Interviewer: The site on Gp64, from Naesvirus, mixes greasy side chains with charged ones on a mostly helical surface. A binder has to cover the former without stranding the latter away from water.

The target sequence is: MPQPTNTELAARYKKLPVDQFTITELTDALGVEVSAALLGTSKRAVYTVRNTNVLGIERHKLLIDAVRSKETECRERLLFMLQRRERREASRAAKAARADDKQ

The starting nanobody is: QVQLVESGGGLVQPGGSLRLSCAASGIIFRLSFAGWYRQAPGKQRELVARSNSSGSTNYADSVKGRFTISRDNDKSTVYLQMNSLKPEDTAVYYCNIKGILSSSIGVDDSWGQGTQVTVSS

Backbone model:
């Protein structure tokens, strides 16, 4: 399946309910520092839960509630983070293609 | 700006009770960690009681069964009910609130100015 375009990402995350966000999406929306503060843990532990996608129900609800309290800003931040990730992936692919051409 | 207003300290006889209050503004209180620390002369500041946003609490062993932390999210206020007070509880008590700012996506870790609690006969 092709990767979603920036327009498709914007449409999706304009409509998707916050309670359907993944832990990665919730923590991207809030930022890792704010997420760590909310959960009472370290930034490293936040990266761990992003990788495992495992968080207890009460902590998960806390992240959802936090995003909802600042929903417009959080959706804009999340979209910015997703679009930045896509640009970085495209840049890496372009650099890899150029390196192969030179060899 | 985060502002904390502490109240409820004072002088009390051993066995007495006091209730400390700390009202917060400038943060989303229901999503914050709220707690009480104390510092006696010549000693380090120590945790007394802490409440997270989910309602979980943590107490110092020396106050378990005598002190109760509670919160009123509608008033953005954390309380410390101190019962069966002892001379050893004499200290300056500090409110600590850590949470998300009301004005932006940001974290603040705020401390009150302190309120004196003196337990003396």

Where do they meet?

Designer: With residues numbered sequentially along each chain, the nanobody's CDR1 loop sets L31 against target L62, D65 and A66, and F33 against target L39 and G40. In CDR3, K98, I100, I105 and V107 lie along a patch that includes target L30, V34, A37 and L38. The backbone of binder L101, S102 and S104 hydrogen-bonds to K70, a target loop residue. All structures and outcomes here are computed, and none has been measured.

Interviewer: What happens in the first step, F33T+I105Y?

Designer: It ranks lower than the start, which stays in place. Binder F33 had touched target L39 and G40, and I105 had nestled among L30, V34, K70, E73, C74 and R77, but the variant has no reliable binding pose. Threonine offers less surface and tyrosine may be too bulky; either could be responsible.

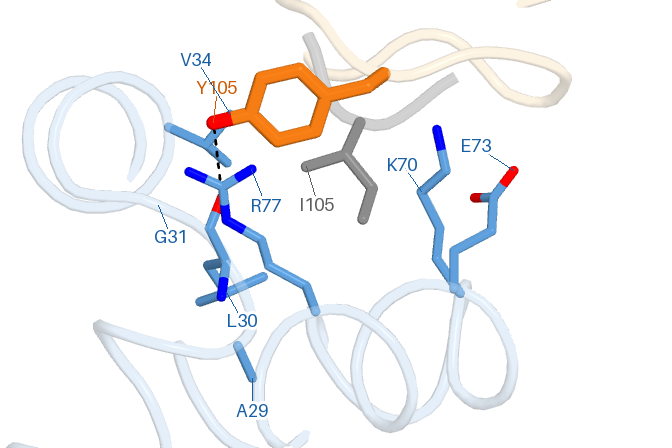
I105Y near target L30, V34, K70 and E73, with the old side chain gray, the new one orange and target residues blue. These views use one predicted model apiece and draw its polar contacts as dashes; the discussion ignores those that don't recur across predictions.

Interviewer: And L31N+L101I?

Designer: This pair is predicted to destabilize the complex and is dropped. With the placement uncertain, neither L31's contacts nor L101's bond to target K70 can be traced. Asparagine makes a greasy contact polar, while isoleucine branches close to a bonding backbone, and this step cannot separate the two effects.

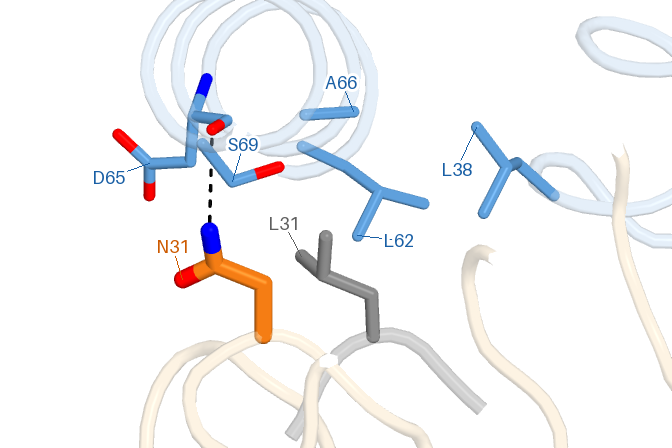
L31N beside target L62, D65 and A66.

Interviewer: What about I100L, in CDR3?

Designer: It ranks higher and becomes the best design so far. Isoleucine touched target V34, L38 and K70; leucine keeps K70 and trades the others for A66. The side chains are the same size, so branching farther from the backbone probably gives a better fit.

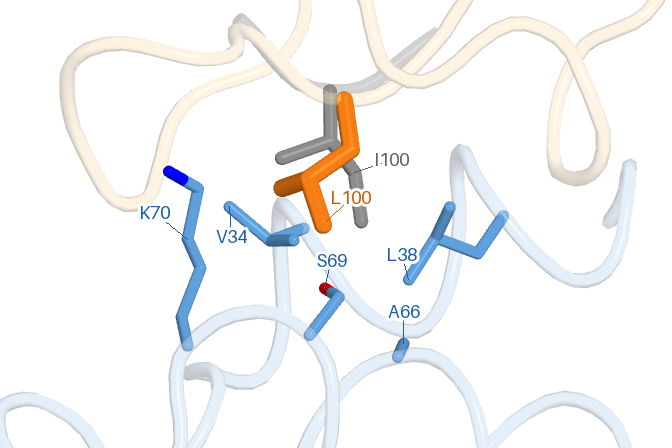
I100L among target V34, L38, A66 and K70.

Interviewer: And the reverse swap in CDR1, L31I?

Designer: The ranking is essentially unchanged, so leucine stays. Isoleucine meets the same target L62, D65 and A66, and binder V107 picks up target L38. This spot seems to accept either shape of compact hydrocarbon.

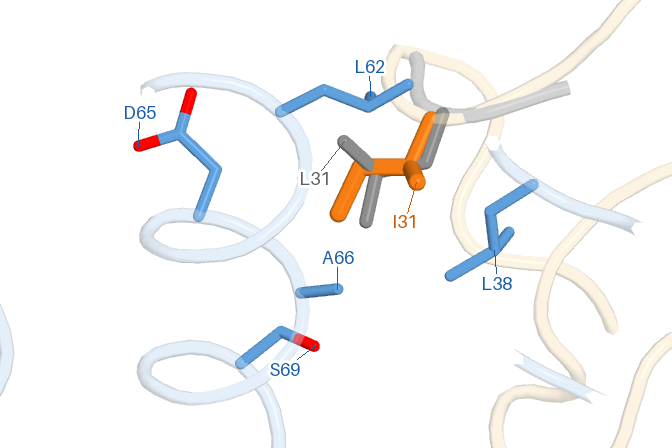
L31I beside target L62, D65 and A66.

Interviewer: How does F33V+S104A fare?

Designer: It is predicted to stabilize the complex, and both substitutions join I100L in the best design so far. Binder F33, by now touching only target G40, gives way to a valine with no lasting contact. A104 keeps the backbone bond to target K70, and V107 gains L38. The ring and the serine hydroxyl appear dispensable, though neither substitution can be credited alone.

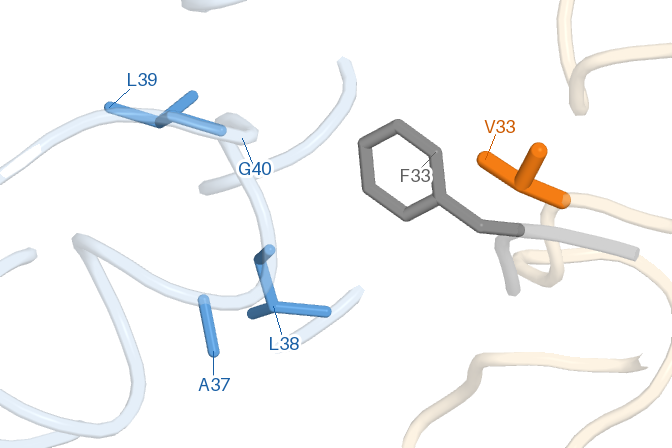
F33V near target A37, L38, L39 and G40.

Interviewer: What does L101F do?

Designer: It ranks far lower and is set aside. The backbone bond to target K70 survives, binder I105 gains target K70 and R77, and binder K98 loses A37. Those shifts hardly explain so large a drop. The ring may disturb how CDR3 folds.

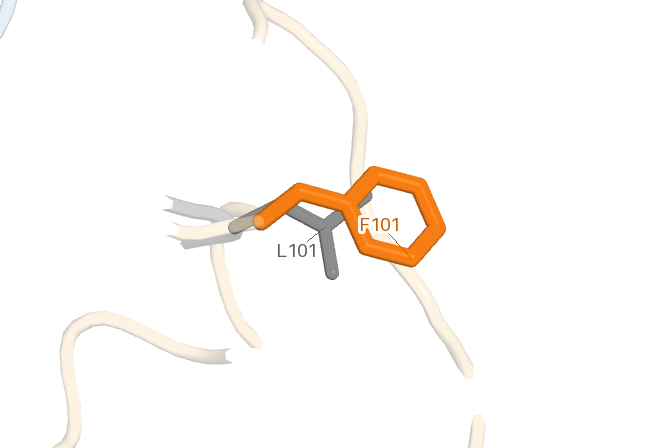
L101F, with no target residue close enough to be drawn.

Interviewer: And I28E+L101P?

Designer: A large destabilization is predicted, so neither is kept. Binder I28 only grazed target S69, while L101 bonded to K70; now no dependable pose emerges. Proline lacks a backbone NH and restricts the loop, which makes it a plausible cause, but the new charge in CDR1 could also contribute.

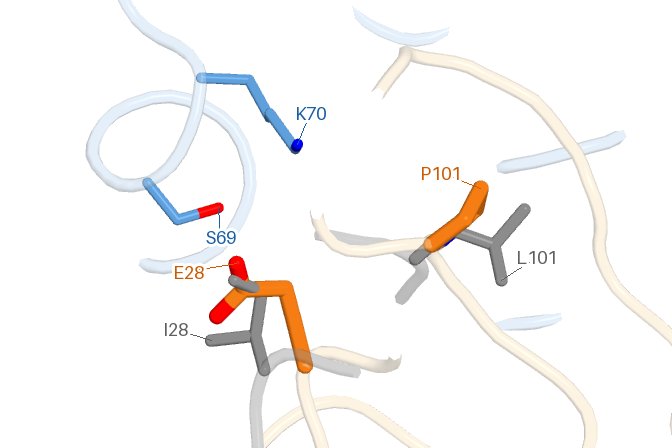
L101P and I28E with target S69 and K70.

Interviewer: Where does S53G+S102K land?

Designer: Lower than the best design so far, which stands. In CDR2, S53 brushed target L62, and glycine makes no consistent contact. Binder K102 retains the backbone bond to target K70. Two lysines close together may repel, or glycine may loosen CDR2.

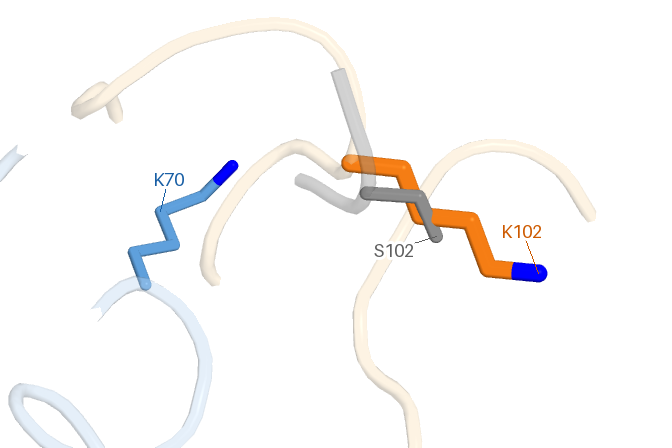
S102K beside target K70.

Interviewer: What about K98N+V107D?

Designer: The design falls far down the ranking and is discarded. Binder K98 rested on target A37, and V107 on A37 and L38, but the variant cannot be placed with confidence. Burying aspartate against hydrocarbon is usually costly, and asparagine lacks lysine's long carbon chain, so both could matter.

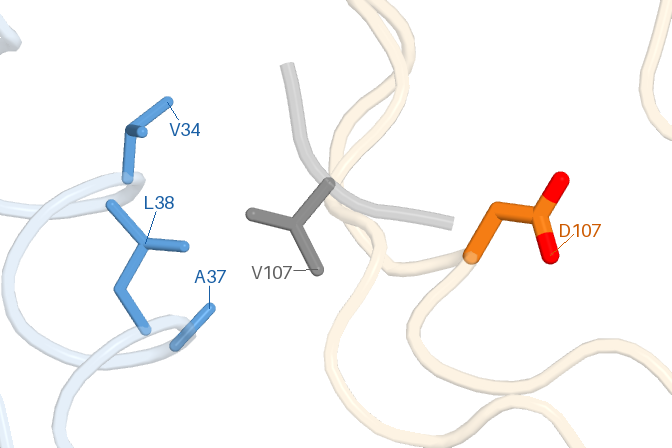
V107D laid onto the earlier design's pose, near target V34, A37 and L38.

Interviewer: How about L31M?

Designer: It ranks lower, and leucine is retained. Methionine still reaches target L62, D65 and A66, while binder K98 loses target A37. Since isoleucine was tolerated, the longer, more flexible chain may simply fit less snugly than a branched one.

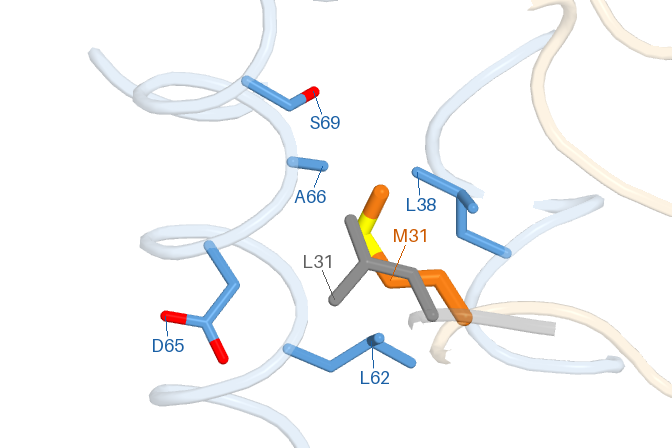
L31M beside target L62, D65 and A66.

Interviewer: And A104D?

Designer: It is predicted to destabilize the complex greatly, so alanine stays. The backbone bond to target K70 persists, leaving the loss unexplained by contacts. Aspartate might look like a partner for that lysine, but shedding water from its charge, or reshaping the loop, could cost more than any attraction returns.

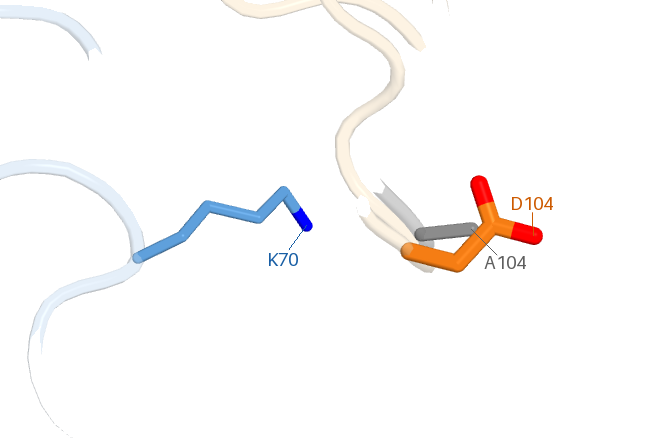
A104D beside target K70.

Interviewer: What comes of I105K?

Designer: It ranks much lower and goes no further. Isoleucine sat against target L30, V34, E73 and C74, whereas the lysine variant has no convincing pose. Although E73 offers an opposite charge, the rest of that pocket is largely nonpolar and probably needs a hydrocarbon to fill it.

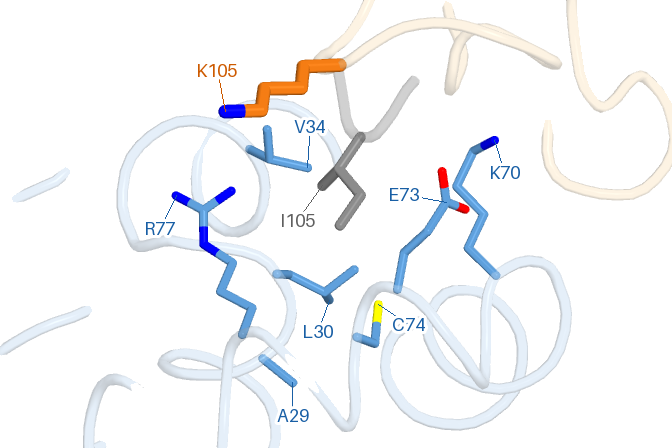
I105K laid onto the earlier design's pose, among target L30, V34, E73 and C74.

Interviewer: What does L31N do by itself?

Designer: The predicted complex is strongly destabilized, and the substitution is rejected. Leucine's packing on target L62, D65 and A66 gives way to an uncertain placement. Asparagine is fairly close in size, so polarity is the likely problem. That could also account for its earlier result with L101I, though the surrounding design has changed.

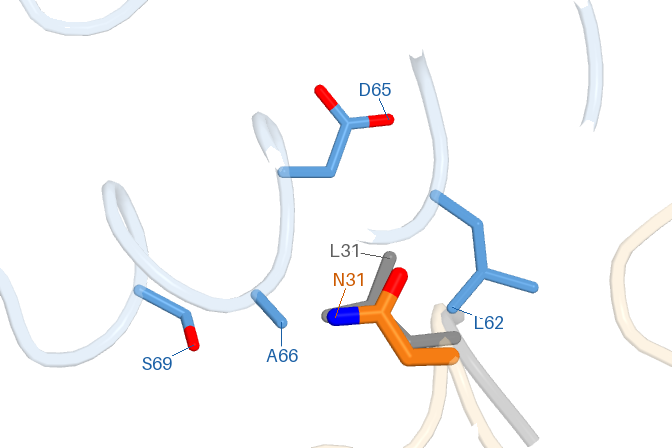
L31N near target L62, D65, A66 and S69.

Interviewer: And L100Q?

Designer: Glutamine ranks far below leucine, which remains. Binder L100 lay against target A66 and K70, and without it the pose is unresolved. Both isoleucine and leucine support a complex here, suggesting that the position needs nonpolar surface, perhaps to lie along the carbon stem of K70.

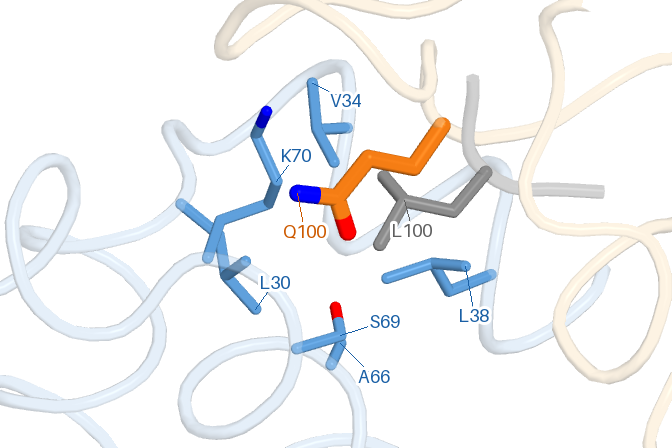
L100Q among target V34, L38, A66 and K70.

Interviewer: What is the effect of S102E?

Designer: The ranking holds about level, and serine stays. Glutamate keeps the same backbone bond to target K70, with no sign of an added salt bridge. The side chain may face water, where a negative charge would cost little and earn little.

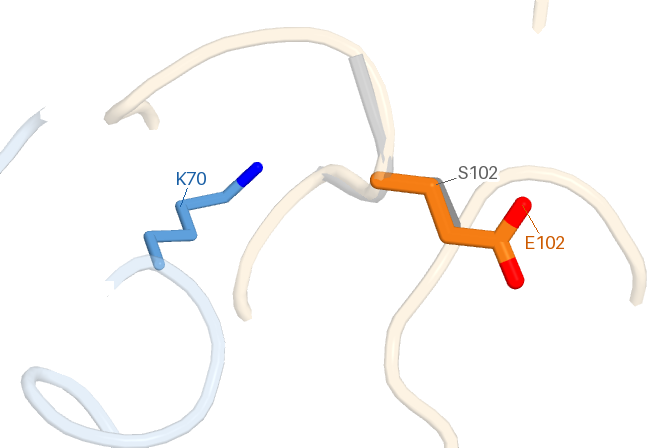
S102E beside target K70.

Interviewer: How does K98Y+L101F turn out?

Designer: It ranks far lower and is not carried forward. With no trustworthy pose, binder K98's contact with target A37 and L101's bond to K70 cannot be followed. L101F alone already caused a large drop, so this says little about tyrosine except that it provides no rescue.

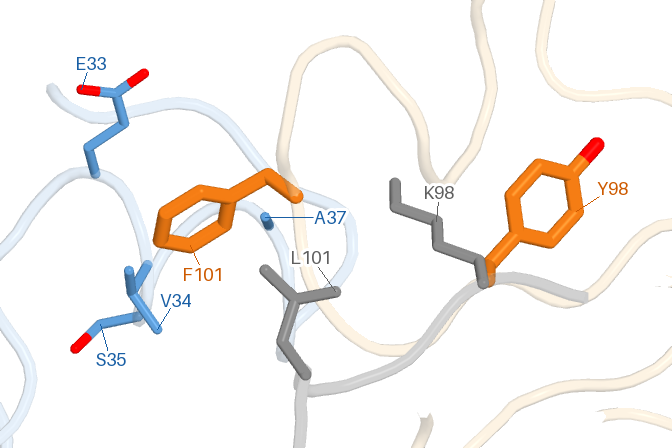
L101F and K98Y laid onto the earlier design's pose, with target E33, V34, S35 and A37.

Interviewer: And L31Y+A104W?

Designer: Together they are predicted to destabilize the complex severely, and both are left behind. Binder L31 had covered target L62, D65 and A66, and A104 had bonded to K70; the variant finds no clear position. Either large ring could crowd a spot that suited a smaller side chain.

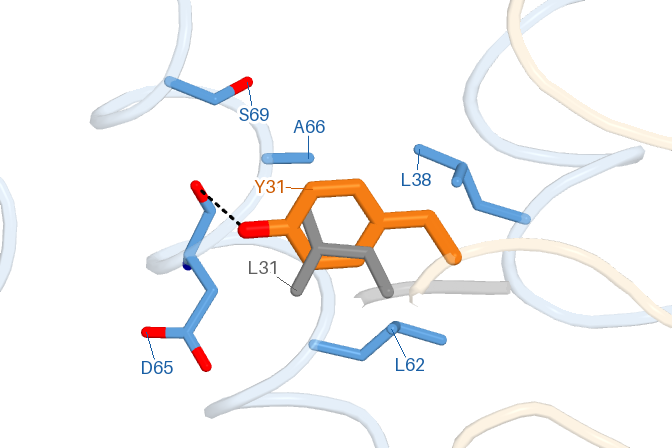
L31Y beside target L38, L62, D65 and A66.

Interviewer: What about L31E?

Designer: That ranks far lower, so the best design so far is unchanged. The contacts with target L62, D65 and A66 give way to a doubtful pose. Glutamate would press a charge against hydrocarbon and next to the like charge of D65, which fits the apparent preference for nonpolar residues here.

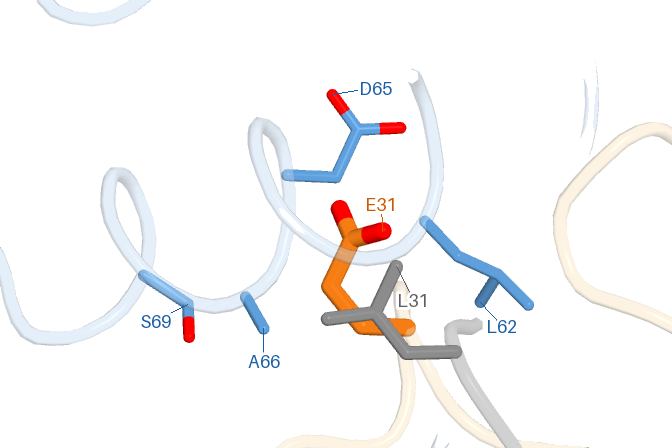
L31E near target L62, D65, A66 and S69.

Interviewer: And S32A+G106S?

Designer: The pair ranks higher and is adopted. Binder position 32 has no steady contact before or after, position 106 still just skims target V34, and binder K98 loses A37. The contacts do not explain the gain. Replacing glycine might stiffen CDR3, or alanine might settle CDR1, but their contributions are not separated.

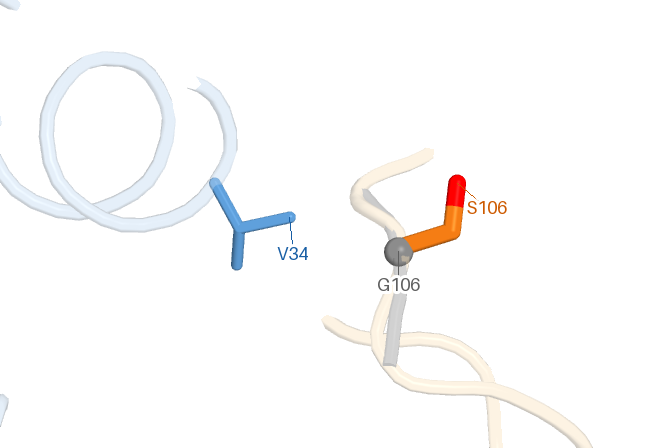
G106S beside target V34.

Interviewer: Which design is best overall?

Designer: The one carrying S32A+F33V+I100L+S104A+G106S, which ranks far higher than the start. Its predicted interface is moderately confident and includes a CDR2 contact between binder S54 and target E58.

Its sequence is: QVQLVESGGGLVQPGGSLRLSCAASGIIFRLAVAGWYRQAPGKQRELVARSNSSGSTNYADSVKGRFTISRDNDKSTVYLQMNSLKPEDTAVYYCNIKGLLSSAISVDDSWGQGTQVTVSS

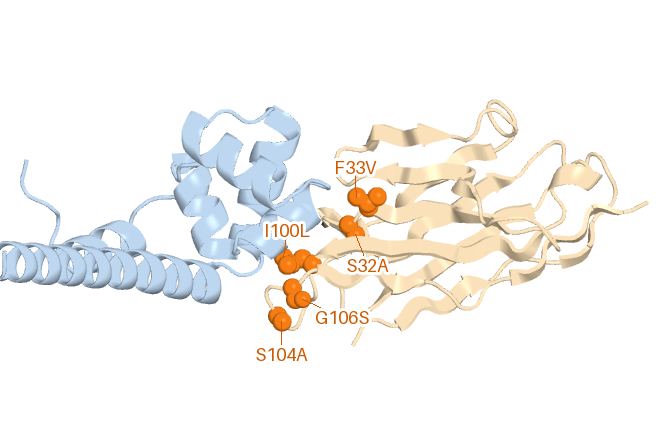
The whole final complex, with the target pale blue, the binder pale orange and side chains that differ from the start as orange spheres.

Interviewer: So what does this target want from a binder?

Designer: The predictions favor compact, branched hydrocarbons at the main packing positions. That means leucine or isoleucine at binder 31 against target L62, D65 and A66, leucine at 100 against A66 and K70, and isoleucine at 105 in the pocket around L30, V34 and C74. Valine at 107 covers target A37 and L38, though the evidence there comes only from a paired substitution.

They also favor a CDR3 backbone that bonds to target K70 through positions 101, 102 and 104. Side chains still matter along that stretch: leucine suits 101, serine or glutamate suits 102, and a small neutral residue suits 104. The choices they disfavor are polar or charged residues at 31, 100 and 105, methionine at 31, phenylalanine at 101 and aspartate at 104. An opposite charge nearby on the target is not, in these models, reason enough to add a charge to the binder.